The target was glutaredoxin from Gammaproteobacteria: MNEVVIFTTRWCPFCIRAKALLDRKAVVYQEVAVDGDAAMRQEMAEAAGATSVPQIWIGGQHIGGCDQLYGLERSGGLDPLLAC

The starting binder was a nanobody (VHH), numbered sequentially along its chain: QVQLVESGGGSVQAGGSLRLSCAASGRRVRILTAAWFRQAPGKERENVAVIKNNGGETYYAESVKGRFTISRDNAKNTVYLQMNSLKPEDTAVYYCAAEILIFRGGQVYIEDLYWGQGTQVTVSS

Predicted structure:
Amino acid sequence: MNEVVIFTTRWCPFCIRAKALLDRKAVVYQEVAVDGDAAMRQEMAEAAGATSVPQIWIGGQHIGGCDQLYGLERSGGLDPLLAC
Amino acid sequence: QVQLVESGGGSVQAGGSLRLSCAASGRRVRILTAAWFRQAPGKERENVAVIKNNGGETYYAESVKGRFTISRDNAKNTVYLQMNSLKPEDTAVYYCAAEILIFRGGQVYIEDLYWGQGTQVTVSS
Repeated sequence: MNEVVIFTTRWCPFCIRAKALLDRKAVVYQEVAVDGDAAMRQEMAEAAGATSVPQIWIGGQHIGGCDQLYGLERSGGLDPLLAC
Repeated sequence: QVQLVESGGGSVQAGGSLRLSCAASGRRVRILTAAWFRQAPGKERENVAVIKNNGGETYYAESVKGRFTISRDNAKNTVYLQMNSLKPEDTAVYYCAAEILIFRGGQVYIEDLYWGQGTQVTVSS
């Protein structure tokens, strides 16, 4: 299984929605909260090319945010990315 | 490369307190799940405390519950072990271990446990 990393903030509806999809698929993921952590948020933004949360990486590859994750699920692209 | 550096060890009388620190150095890295281990002379290394990423769940060995507190300061990329009510049997070399988040360009990875070199804690009667 590829590693899944998701960057979040505490009161983020899109973060909750993204995690709900991952939970439904029984994905083990590492959540990195950026609340009150400007340095981490900046590192995330530089790596993602975007400042918003959530931001998701699978196997080191940037997926994007909630919309991109759900798009992959709808297209059938998510399960192959999760597979080792 | 990534290094974990422990500090705060030393000698103290029984009943005293010490605070250990473990800081990650290196470019574009961050401590995730972290743990403290200790090894007394002639004994195997044992897990003392664990703190999950995001300041979440903690775990403590039974021998230290109620006396030791693990905590973290994400802004400083540092994990702490507050050791109160120290006993001679707490004498050991204490090691920090952590999973590390690494940013490389636009890629993000989590790497295996990294270990510090250890810091000596000596508790005398």

All structures were generated by modelling, and their effects on binding were predicted rather than measured.

## Trial 1: G106F

The starting design was the first reference. Its CDR3 residue G106 made a backbone hydrogen bond to target W57. The predicted change in binding for G106F was an increase. The phenylalanine kept that bond and packed against A47 on a target helix, probably burying nonpolar surface that glycine could not reach. This variant became the reference.

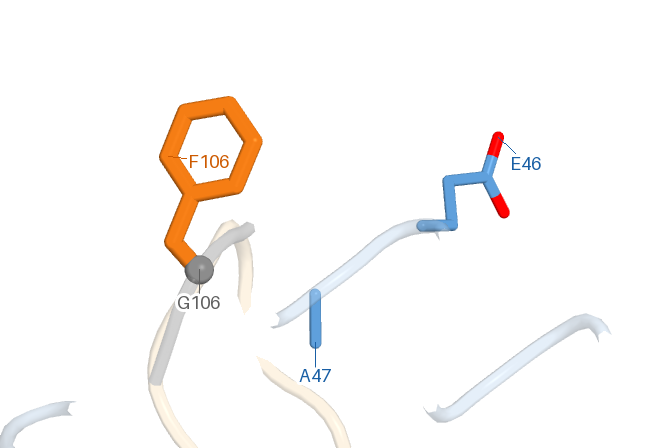
G106F beside target E46 and A47, with the old side chain gray, the new one orange and target residues blue. These views use one predicted model apiece and draw its polar contacts as dashes; the text counts only contacts that most of the models share.

## Trial 2: N53D

In CDR2, N53 hydrogen-bonded to the backbone of target E31. With N53D, the complex was predicted to form far less readily, and the reference stayed. The aspartate only grazed E31, and binder N54 lost its bonds to the backbone of E31 and A33. Aspartate lacks asparagine's hydrogen-bond donor, and its charge may have been repelled by E31.

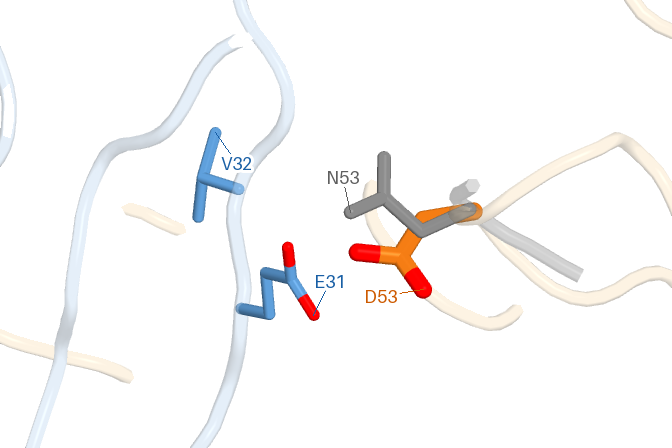
N53D with target E31 and V32.

## Trial 3: Y109H

CDR3 residue Y109 made only glancing contact with target E3. For the Y109H variant, the modelled strength of binding held about level, so it was not kept. Histidine brushed E3, G59 and G60, while small gains and losses occurred elsewhere. Neither ring seemed to contribute much.

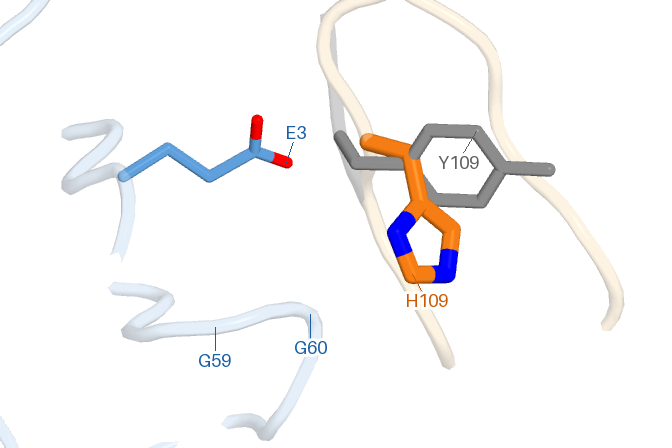
Y109H with target E3, G59 and G60.

## Trial 4: V108T

V108, in CDR3, rested against target F7 and W57. The computed effect of V108T was a large decrease in binding, and it was discarded. No reliable bound arrangement emerged. Threonine is nearly the shape of valine but trades a methyl for a hydroxyl, which was probably costly to bury against aromatic rings.

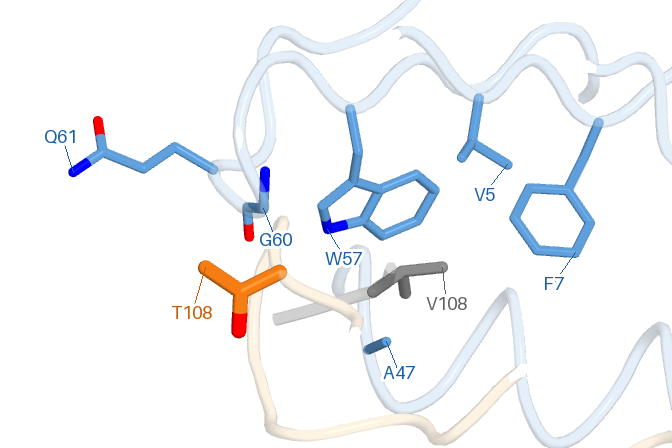
V108T laid onto the earlier design's pose, with target V5, F7, A47 and W57.

## Trial 5: L101N, F103M, G105L and Y109N

These four replacements all fell in CDR3. L101 had packed against target F7, V32 and M40, and F103 against F7, M40, E43 and A47; G105 skimmed A47, and Y109 skimmed E3. Once the binder carried all four, the complex was expected to form much less readily, and none was kept. The model could not place the binder with confidence. Disrupted hydrophobic packing around F7 was a plausible cause, but no single replacement could be blamed.

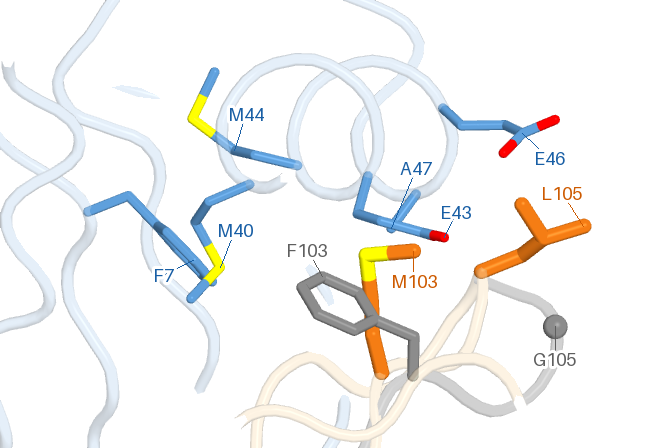
F103M and G105L laid onto the earlier design's pose, with target F7, M40, E43 and A47.

## Trial 6: I110T

CDR3 residue I110 lay against target V5 and Q30, and its backbone hydrogen-bonded to E3. For I110T, predicted binding strength remained much the same, leaving the reference in place. Threonine kept the backbone bond and added packing and a further hydrogen bond with E3. These may have offset the lost contacts with V5 and Q30: a hydroxyl is easier to accommodate when it has a partner.

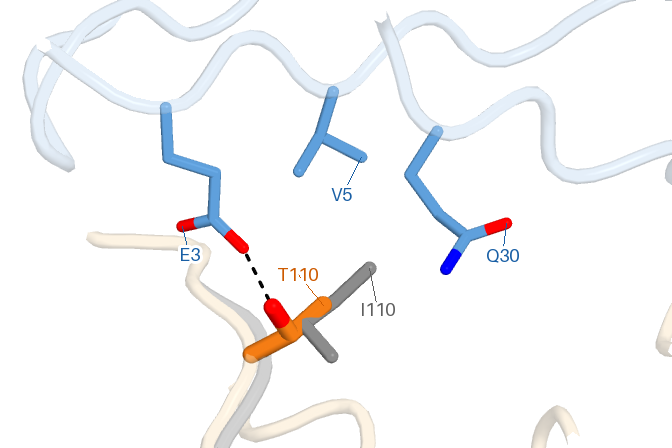
I110T with target E3, V5 and Q30.

## Trial 7: V108L

V108L enlarged the CDR3 valine that contacted target F7 and W57. Essentially no change in binding was predicted, and valine was retained. Leucine packed on both rings, reached V5 and made a backbone hydrogen bond with G60, but binder L101 lost contact with F7 and V32. Taken with V108T, this suggested that nonpolar character mattered more here than exact size.

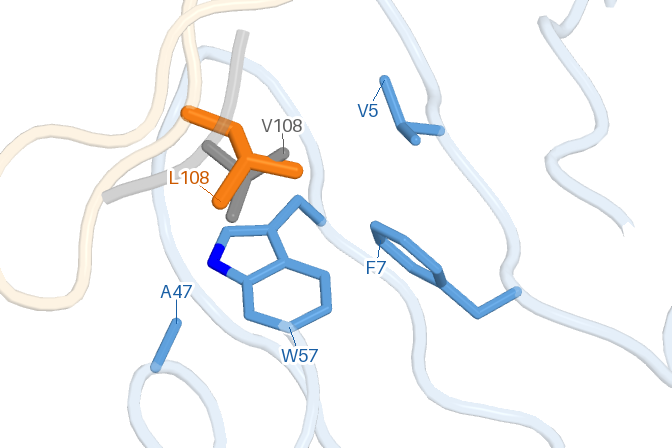
V108L with target V5, F7 and W57.

## Trial 8: N54L

N54, in CDR2, hydrogen-bonded to the backbone of target E31 and A33. After N54L, the complex was predicted to form about as readily, and the reference was unchanged. Leucine packed against those same residues. Packing apparently substituted for the hydrogen bonds, so their loss alone probably did not explain the N53D result.

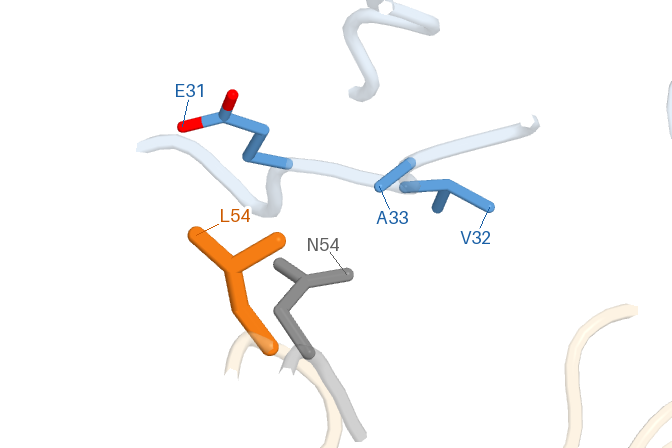
N54L with target E31, V32 and A33.

## Trial 9: Y109F

Y109F removed the hydroxyl from the CDR3 tyrosine that grazed target E3. The computed strength of binding persisted at about the reference level, and the replacement was dropped. Phenylalanine settled against the target loop at G60. The hydroxyl seemed dispensable, and the new contact worth little.

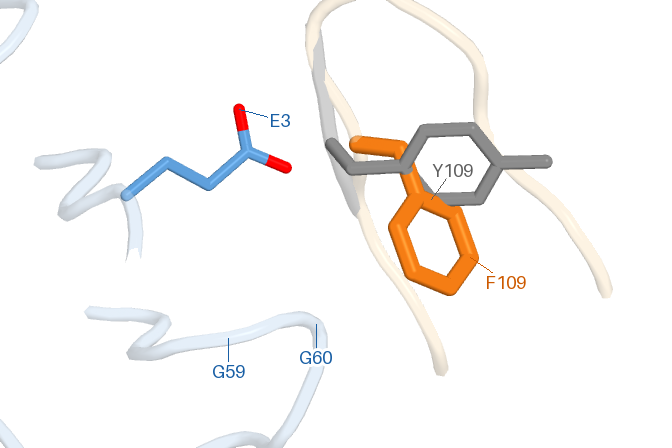
Y109F with target E3, G59 and G60.

## Trial 10: Q107Y

CDR3 residue Q107 leaned on target G60. The predicted effect of Q107Y on binding was negligible, so glutamine stayed. Tyrosine touched Q61 as well as G60. A glycine and a polar glutamine probably offered the ring little hydrophobic surface to bury.

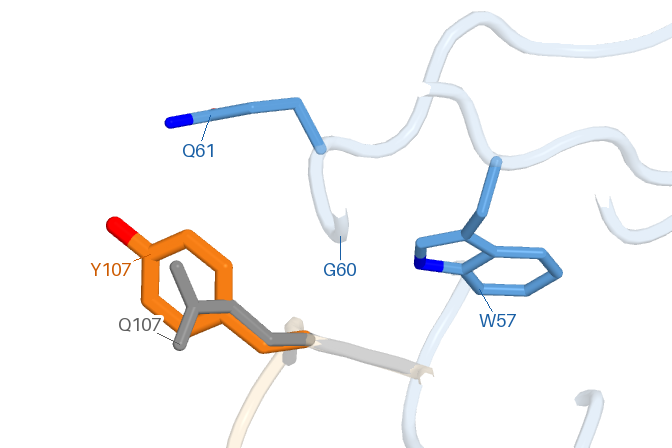
Q107Y with target W57, G60 and Q61.

## Trial 11: F103D

F103, in CDR3, covered target F7, M40, E43 and A47. With F103D, the complex was expected to form far less readily, and the variant was set aside. Modelling gave no dependable docking. The replacement removed a large nonpolar ring and would have put a negative charge near E43; either could have been damaging.

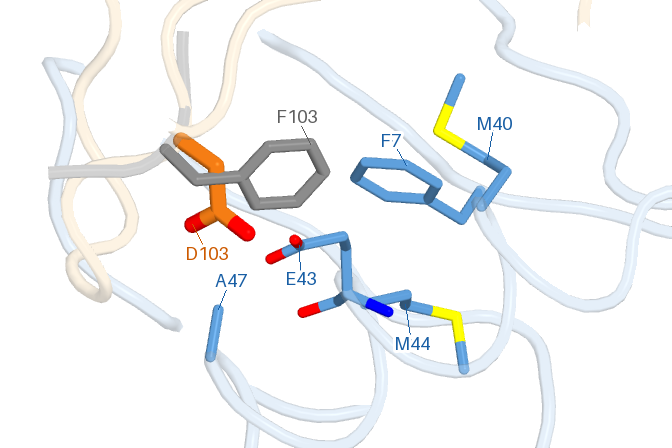
F103D laid onto the earlier design's pose, with target F7, M40, E43, M44 and A47.

## Trial 12: E99K

E99, in CDR3, had only marginal contact with target Q30. For the E99K variant, predicted binding strength grew, and it became the reference, carrying G106F with it. Lysine also barely reached Q30, although binder N53 gained a hydrogen bond to that residue. Direct contacts explained little. The charge reversal may have suited a target surface bearing several acidic residues.

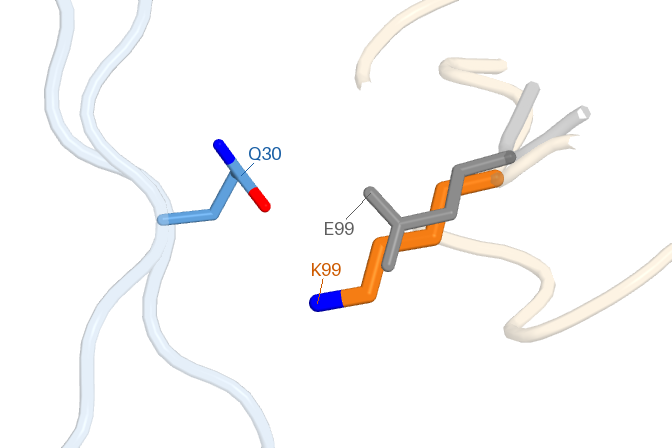
E99K with target Q30.

## Trial 13: R28H, R30Y, Q107L and I110E

In CDR1, R28 formed a salt bridge with target E43, while R30 formed one with D37 and packed on M40. In CDR3, Q107 touched G60, and I110 contacted E3, V5 and Q30. The predicted change for the four replacements together was a steep decrease in binding, and the reference stood. The binder's position was left uncertain. Removing both arginines and adding an acid near E3 probably worsened the charge match, though these effects were not separated.

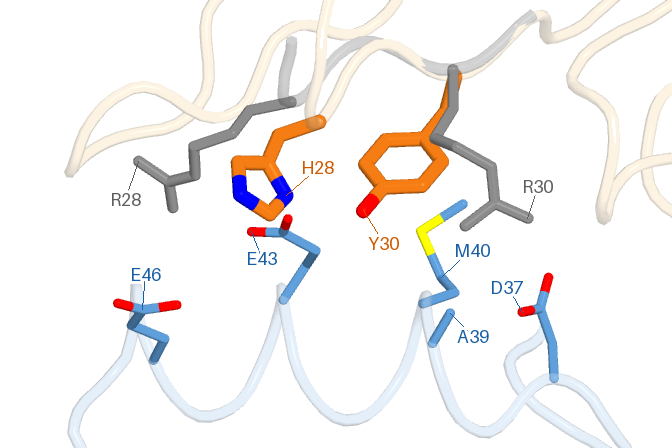
R30Y and R28H laid onto the earlier design's pose, with target D37, M40, E43 and E46.

## Trial 14: R28K, L32F, F103L and Y109L

In CDR1, R28 paired with target E43 and L32 packed on Q30. In CDR3, F103 contacted F7, M40, E43 and A47, and Y109 brushed E3. With these replacements, the modelled complex formed much less readily, and none was carried forward.

Binder K28 paired with target E46, F32 touched Q30 and V32, and L109 touched G60. L103 retained only E43, and binder N53 and N54 lost hydrogen bonds. The reduced packing at 103 was one suspect, but this trial could not isolate it.

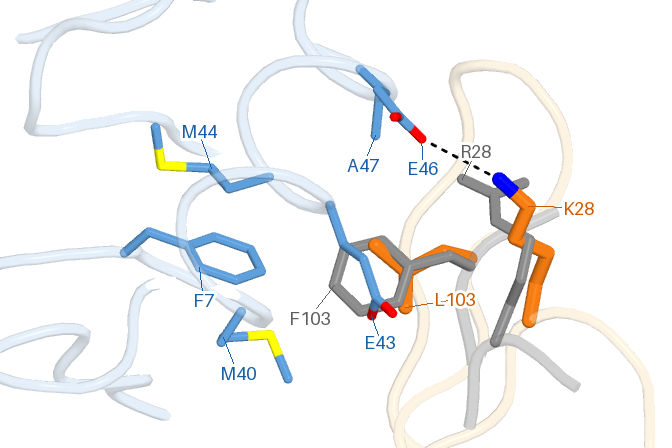
F103L and R28K with target F7, M40, E43, E46 and A47.

## Trial 15: L32I, N54S, Q107R and I110P

L32 in CDR1 touched target Q30, and N54 in CDR2 bonded to the backbone of E31 and A33. In CDR3, Q107 touched G60, while I110 packed on V5 and Q30 and made a backbone bond to E3. For this variant, the predicted strength of binding rose, and all four replacements entered the reference.

Binder I32 and R107 kept their predecessors' partners. S54 packed on target A33 and bonded to the backbone of D35, while N53 moved its backbone partner from E31 to A33. P110 packed on E3 and V5 without the backbone bond. R28 gained a salt bridge to E46, and R30 lost its bridge to D37. The shifted CDR2 bonds, added positive charge or proline's rigidity may have helped, but credit belonged only to the set.

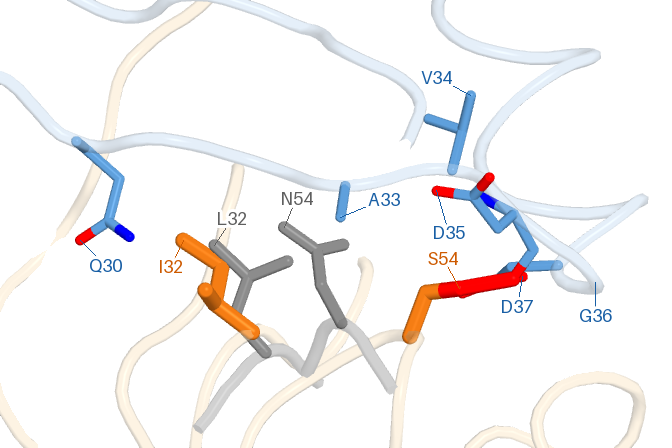
N54S and L32I, with the old binder laid onto the new pose, beside target Q30, A33 and D35.

## Trial 16: G55L

G55, in CDR2, had no consistent contact with the target. The computed change in binding for G55L was close to none, and it was not adopted. Leucine packed on target A33 and D35, but binder N53 lost its bond to A33 and S54 its packing there. The new contacts apparently just displaced existing ones.

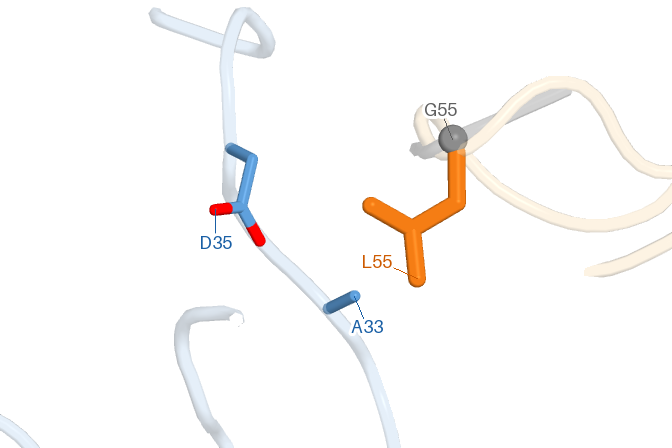
G55L with target A33 and D35.

## Trial 17: F103L

F103L was now made alone, at the CDR3 residue that packed on target F7, M40 and E43. The complex was predicted to form far less readily, so phenylalanine stayed. Leucine still touched M40 and E43 but missed F7, and contacts shifted in CDR1 and CDR2. Hydrophobicity alone seemed insufficient; the ring's reach to F7 probably mattered, consistent with the other variants at this position.

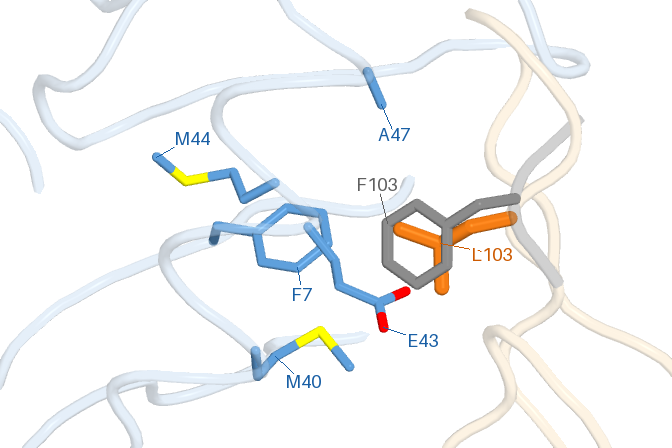
F103L with target F7, M40, E43, M44 and A47.

## Trial 18: P110H

CDR3 residue P110 sat against target E3 and V5. For P110H, the expected strength of binding shrank, and proline was retained. Histidine kept both contacts and added Q30, while binder K99 lost its packing on Q30. Since isoleucine and threonine had performed alike here, polarity was an unlikely explanation; the bulky ring may have crowded K99.

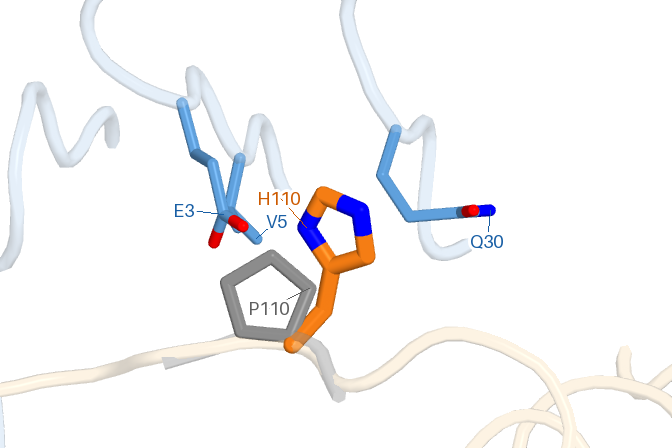
P110H with target E3, V5 and Q30.

## The final design

The best design overall came from trial 15 and carried L32I, N54S, E99K, G106F, Q107R and I110P. It had a confidently modelled interface and was predicted to bind far better than the start.

Its sequence was: QVQLVESGGGSVQAGGSLRLSCAASGRRVRIITAAWFRQAPGKERENVAVIKNSGGETYYAESVKGRFTISRDNAKNTVYLQMNSLKPEDTAVYYCAAKILIFRGFRVYPEDLYWGQGTQVTVSS

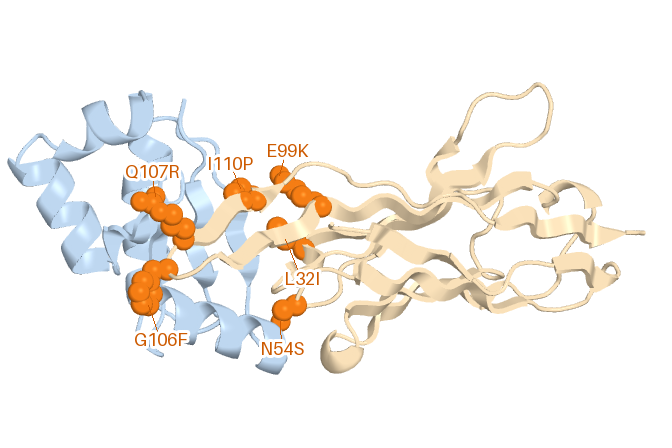
The final complex, with the target pale blue, the binder pale orange and side chains differing from the start as orange spheres.

## What the target wanted

The predictions favored a hydrophobic CDR3 laid over target V5, F7, V32, M40, A47 and W57. Binder position 103 needed phenylalanine among the residues tried, and 108 needed a nonpolar side chain, valine or leucine. Phenylalanine at 106 added packing on A47 while preserving the backbone bond to W57. L101 also sat in this patch, though it was never tested alone.

Around that core, the predictions favored positive charge and hydrogen-bond donors. Lysine outperformed glutamate at binder 99, and asparagine outperformed aspartate at 53, beside the target strand from E31 to A33. Binder R28 paired with target E43 and E46, although its contribution was not isolated. Position 110 appeared to suit a compact or aliphatic residue, while 54, 55, 107 and 109 tolerated the single replacements tried without gaining from them.

The changes to avoid, on these predictions, were a smaller side chain at 103, a polar one at 108, histidine in place of proline at 110, and acidic residues facing the target's own glutamates.